The target is a DUF1971 domain-containing protein from Pseudomonadota.

Target sequence: MNQKDCLALPPGAQAYKRTPVFTQDTVPAGLLRDHVTREGTWALIHVLEGVVRYRVPGLDVEQDLHPAAAPGVVLPQMPHSVQPVGAVRFFVEFYALQPQEQAGRPGLPSTGLVE

Starting nanobody, numbered sequentially along the chain: EVQLVESGGGVVQPGGSLRLSCAASGFTFSDYAMHWVRQAPGKGPEWVSSILDRSGSTLYADSVKGRFTISRDNSKNTLYLQMNSLRPEDTALYYCARTKAIDGKYSLNPDDFDYSSQGTLVTVSS

The two are predicted to dock like this:
């Protein structure tokens, strides 16, 4: 495991989706427990207000994310969790190197897909 | 109706192997991440392994890495767990479970699984 890869998006990664802004009251319970993104999906955790504790047990990482800090970097398939520390506002932005190809589009020419 | 039916449990000596199967019906199997969970006597559920939808990417608890292999056959709607080099501490009720991804996120915690089978007992003893 490259330690540098734990802290950065790969070059050329493009954002393709984001969540709503969560608070301590609206964050889905599944994010408070270990979860993963699928292969080929990175994410950034952006804290707008307050503190979110970000944990990656497999790398022995625990970070307090806040508005003045860099966003938390999520690696594909790496178990991680978040924990609000008091009142927070934060969201997750998803990245891929080829975001359109992750939509599952058939490999046929596009002009042949519509009848 | 969703059904998950597991089989393949039994008694085996330390160092032995078992292959568990979990037959799925009542839902589109390939759209779900599938999981194996075990529960030892007197303990809570422990996540063992997952195989994600579509990609088939696999994940393992540290306690089983290198010994267990999860796989799926989407044409047969069947999930598998090959368990090698079994140890007495692997003794548990093993069950399978599913989750559906929400925008590429998959929980690994049994509390978040939306359907689980009843379980098959694996006993590793001399």

Every structure and outcome here is a computed prediction, and none rests on a binding measurement.

What happens when D53G removes an acidic side chain from the binder? The variant is predicted to bind far more weakly than its parent, the starting design. D53 forms a salt bridge with target R38, and with glycine there the binder has no reliable placement. Losing the charge pair is a plausible cause, though glycine may also loosen the loop.

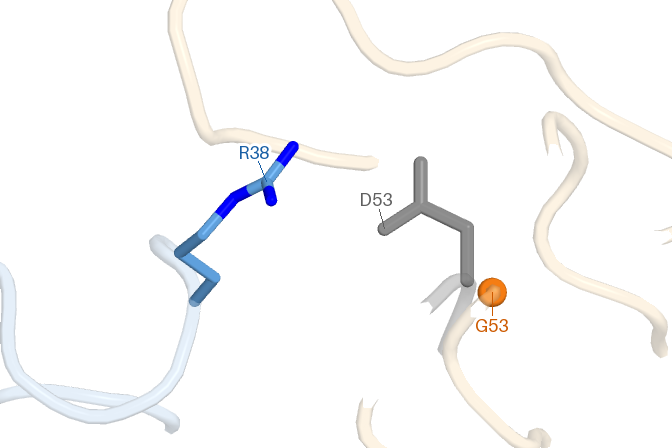
D53G laid onto the parent's pose beside target R38, with the old side chain gray, the new residue orange and the target's residues blue. The close-ups each come from a single predicted structure, whose polar contacts are dashed; only those that persist from model to model count as bonds in the text.

How does the binder respond to S57T+G104N? Predicted affinity falls sharply. In the parent, S57 hydrogen-bonds to target E39 and Q77, while G104 just grazes target V36, T37 and R38. Both mutations add bulk close to the target, so crowding is possible, but the variant's pose is too uncertain to show it, and neither mutation can be singled out.

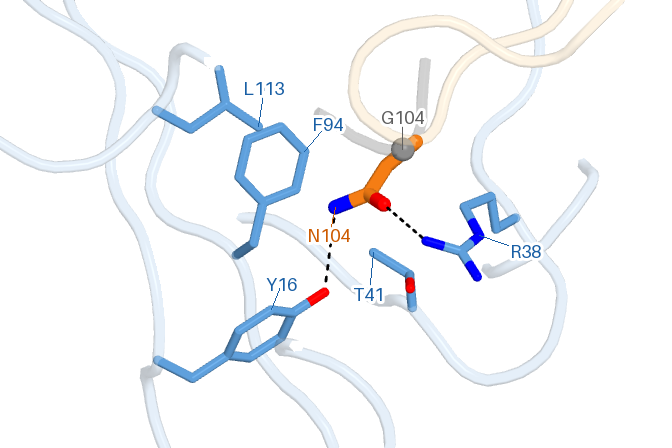
G104N, with target Y16, R38, T41, F94 and L113.

What does an aromatic ring do in place of lysine, as in K105Y? This variant ranks lower. K105 lies against target L31 and F94, whereas the tyrosine keeps L31, leaves F94 and meets G30 and H35. The pose shifts, and binder L52 loses its contact with target R38. Accommodating this side chain seems to come at a cost elsewhere in the interface.

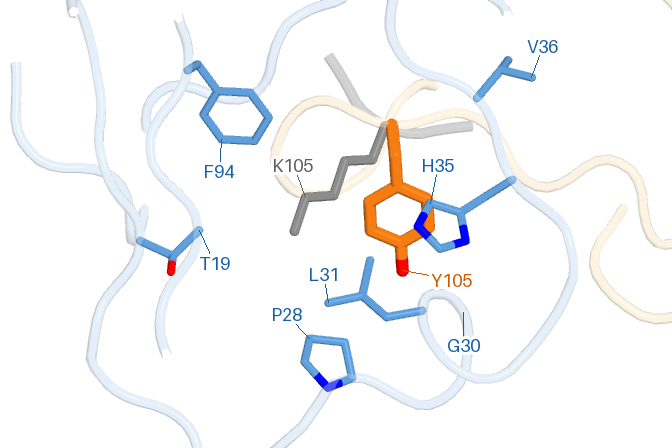
K105Y among target residues including G30, L31, H35 and F94.

Suppose the binder takes on a positive charge through L52K: what follows? The result is a large predicted loss. L52 rests against target R38, and the lysine variant finds no dependable binding position. A leucine can lie along an arginine without electrostatic cost, while a lysine would bring like charges together, which is the likely difficulty.

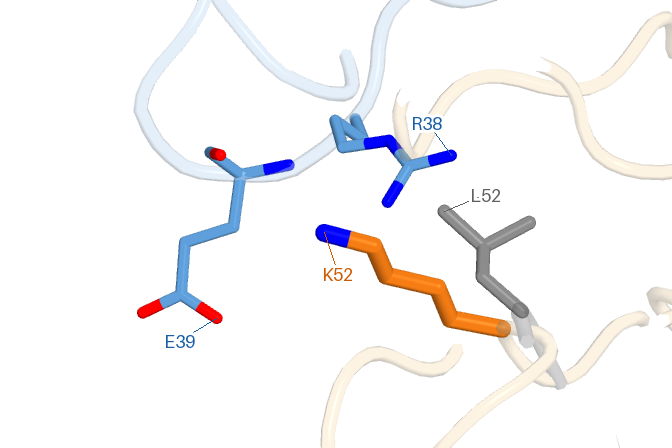
L52K laid onto the parent's pose, near target R38 and E39.

What about D103P, in the binder's long third loop? Predicted binding is much weaker. D103 sits against target K17 and forms a salt bridge with it, while the proline variant cannot be placed with confidence. Proline removes the charge and also restricts the backbone, and either effect could be responsible.

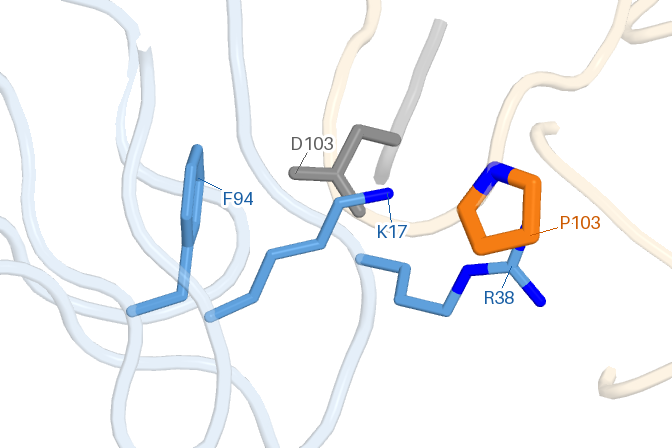
D103P laid onto the parent's pose, with target K17, R38 and F94.

How does S57W fare? It ranks far lower, and no trustworthy pose emerges. Tryptophan replaces the small serine that hydrogen-bonds to target E39 and Q77 with a broad ring system. Both variants that enlarge position 57 lose, which suggests that this polar spot suits a small residue, although only this one tests the position alone.

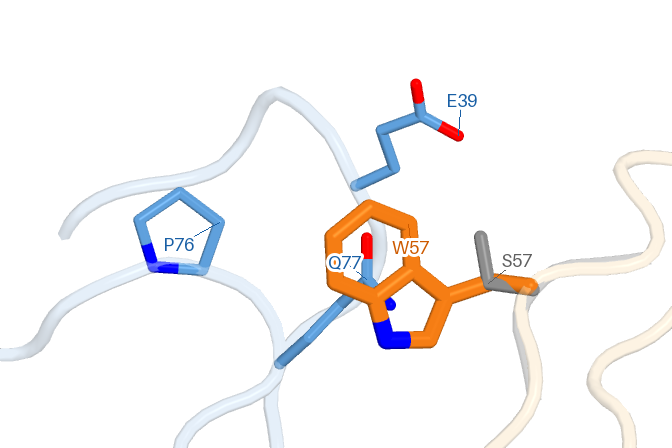
S57W laid onto the parent's pose, with target E39, P76 and Q77.

What comes of making two nonpolar positions polar with L59H+A101D? Predicted affinity falls steeply. Binder L59 leans on target V36 and Q77, while A101 has no consistent partner on the target. The variant's placement is unresolved. Disturbing the leucine's packing is a reasonable suspicion, but this pair cannot separate that from the new charge at 101.

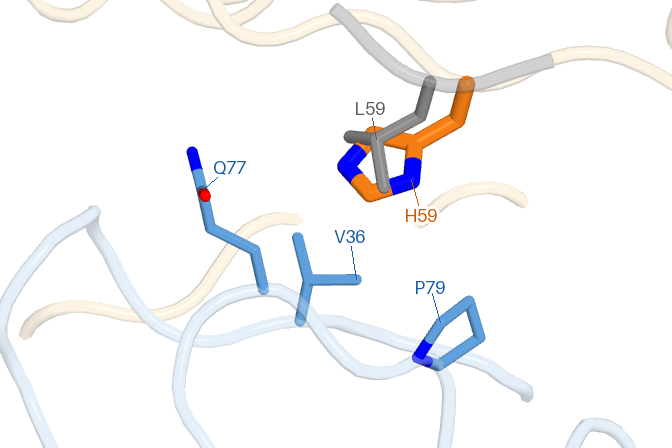
L59H, with target V36, Q77 and P79.

And if an acid and an amide trade places, in D53N+N109D? The variant is predicted to bind far more weakly. Asparagine at 53 gives up the charge that pairs with target R38. N109 lies against target R33, so an aspartate there might in principle form a new salt bridge, but there is no credible pose to support one. Preserving net charge need not preserve an interface.

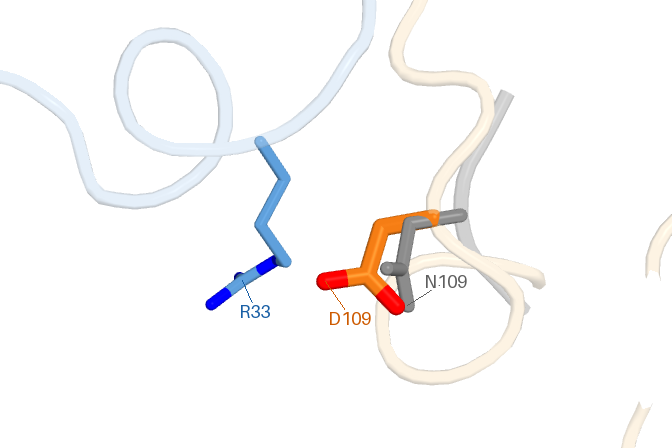
N109D laid onto the parent's pose, beside target R33.

Where does A101Y+D112A leave the design? It ranks far lower than the parent, with no settled binding geometry. Binder D112 both touches target R33 and pairs with its charge, and alanine cannot supply that salt bridge. This may explain the loss, though the tyrosine also adds considerable bulk at a position that had no steady contact.

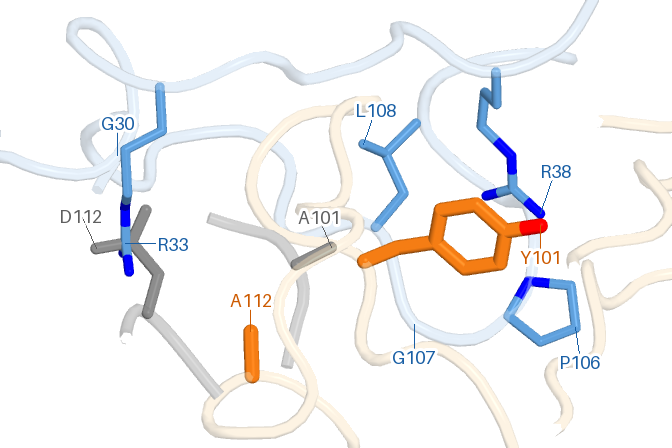
A101Y+D112A, with target G30, R33, R38, P106, G107 and L108.

What is the effect of a shorter, more polar side chain, as in the binder mutation L108T? It brings a large predicted loss. The leucine nestles against target V36 and P79 while its backbone hydrogen-bonds to the backbone of target D34. Threonine could in principle keep that bond, yet the variant has no convincing pose, so the hydrophobic side chain probably helps hold the loop in place.

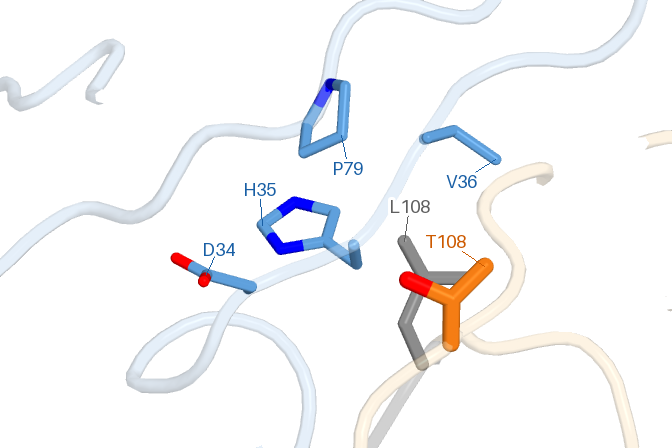
Binder L108T, with target D34, H35, V36 and P79.

What happens with R54Y+D111E? Predicted affinity rises sharply, and this variant becomes the parent. Binder R54 had no lasting contact, but Y54 lies against target R38, Q102, R105 and P106 and hydrogen-bonds to the backbone of target E101 and Q102. D111 only brushed target R33, whereas the longer E111 rests on it and forms a salt bridge. Binder T58 also gains a backbone hydrogen bond to target Q77.

Both mutations make chemical sense on an arginine-rich surface: one replaces a positive charge with a ring, and the other extends an acid's reach. Since they arrive together, neither can take the credit alone.

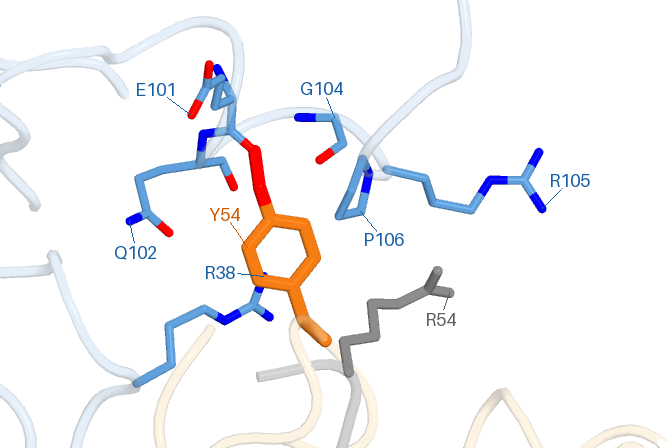
R54Y, with target R38, E101, Q102, G104, R105 and P106.

On this new parent, what does K105F do? The variant is predicted to bind more tightly, and the mutation is carried forward. In this parent, binder K105 reaches among target L31, H35, T37, V92 and F94 and hydrogen-bonds to H35 and H80. Phenylalanine gives up those bonds but packs against all of these residues, while binder D103 loses a contact with target T19.

The pocket is largely nonpolar and aromatic, so it probably accepts a plain ring more readily than a buried charge. The earlier K105Y differs in both its hydroxyl and its parent, so aromatic character alone is no guarantee.

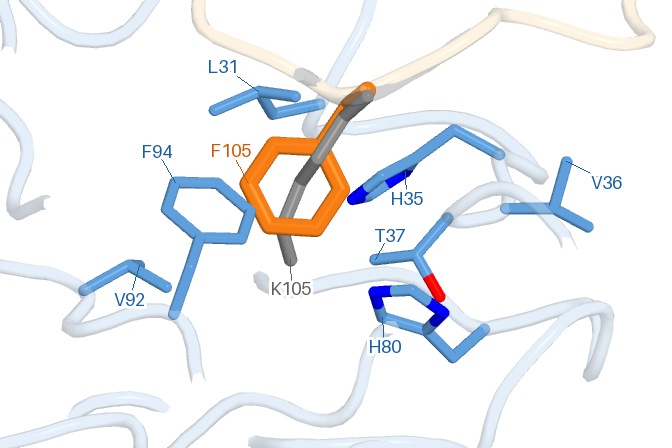
K105F among target L31, H35, V36, T37, H80, V92 and F94.

What does L59H do by itself? Predicted binding is much weaker. The histidine leaves the leucine's partners, target V36 and Q77, and meets P79 instead. Binder L52 also moves from target R38 to V36. Here the loss belongs to a single mutation, and it agrees with the earlier L59H+A101D result: the patch around target V36 appears to prefer an aliphatic side chain to a polar ring.

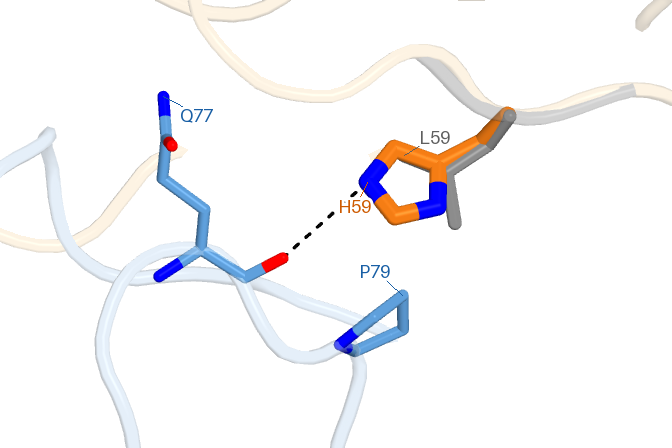
L59H, with the parent laid onto the variant's pose, near target Q77 and P79.

How does the hydrophobic pair Y54I+L108F compare with the parent? It ranks lower. Binder Y54, whose steady partner in this parent is target P106, becomes an isoleucine with no regular contact. F108 touches target D34, H35 and P79, but lacks the leucine's contact with V36 and its backbone hydrogen bond to D34. Binder D112 also stops packing against target R33. Shape seems to matter as well as hydrophobicity, though the loss cannot be divided between the mutations.

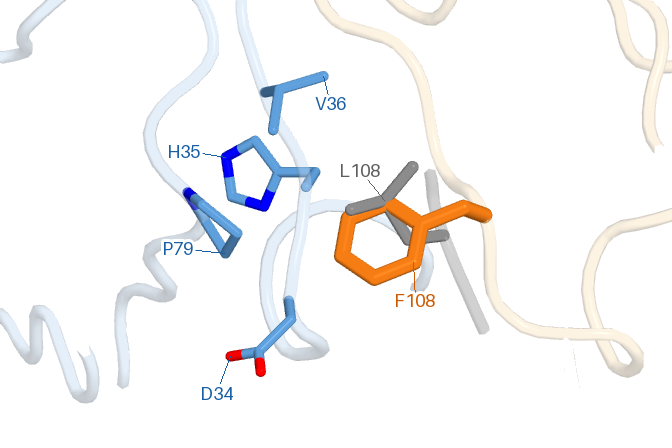
Binder L108F, with target D34, H35, V36 and P79.

What if two acids are replaced, through D53W+D112Q? Predicted affinity falls a long way. In this parent D53 has no steady target contact, and tryptophan adds one with R38. Q112, however, trades the packing and salt bridge with target R33 for a contact with G30, and binder E111 loses its packing on R33 too. The weakened hold on R33 is a likely explanation, consistent with A101Y+D112A, but neither variant changes position 112 alone.

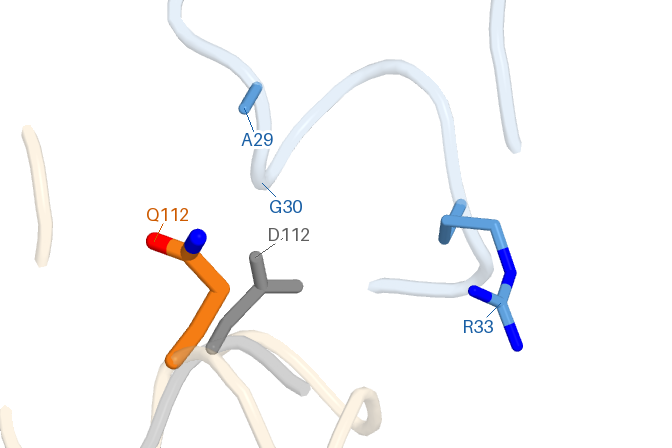
D112Q, with target A29, G30 and R33.

What results from removing one hydroxyl and adding another, in S55G+F105Y? The variant is predicted to bind far more weakly. Position 55 stays marginal, exchanging a glancing contact with target R38 for one with E39. Y105 keeps most of the phenylalanine's neighbors but loses target V92. These small differences do not explain so large a loss. A hydroxyl may be costly to bury in the pocket, which would fit K105Y, or glycine may make its own loop too flexible.

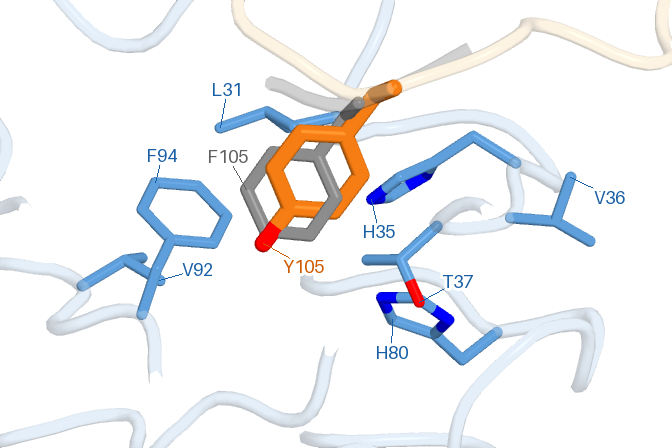
F105Y among target L31, H35, V36, T37, H80, V92 and F94.

The best design overall carries R54Y+K105F+D111E. It ranks far higher than the start, and its interface is predicted with confidence.

Final sequence: EVQLVESGGGVVQPGGSLRLSCAASGFTFSDYAMHWVRQAPGKGPEWVSSILDYSGSTLYADSVKGRFTISRDNSKNTLYLQMNSLRPEDTALYYCARTKAIDGFYSLNPEDFDYSSQGTLVTVSS

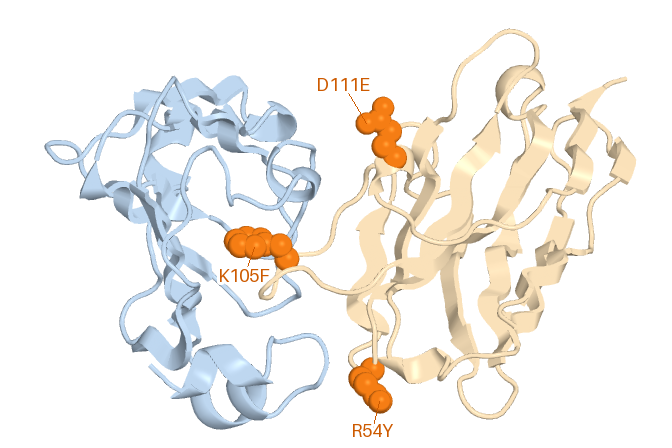
The whole final complex, with the target pale blue, the binder pale orange and the side chains changed by R54Y+K105F+D111E as orange spheres.

So what does this target want from a binder? The predictions favor phenylalanine at binder position 105, in the pocket formed by target L31, H35, T37, H80, V92 and F94. They favor leucines at binder positions 59 and 108, covering target V36 along with Q77 and P79, while the backbones of binder Y106 and L108 pair with those of target V36 and D34.

Around the target's arginines, the favored arrangement has the binder's acidic E111 and D112, with N109 alongside, on target R33, and an uncharged L52 against target R38. Binder Y54 rests on target P106, although its benefit is seen only together with E111. A small polar serine at 57 suits the spot beside target E39.

The predictions argue against lysine at 52, tryptophan at 57, histidine at 59, threonine at 108 and tyrosine at 105. Glycine at 53 and proline at 103 are strongly disfavored in the starting design. Every variant that removes the acid at 53, 103 or 112 ranks far lower, though several carry a second mutation, so the predictions favor keeping those acids while fitting nonpolar side chains closely to the target's nonpolar sites.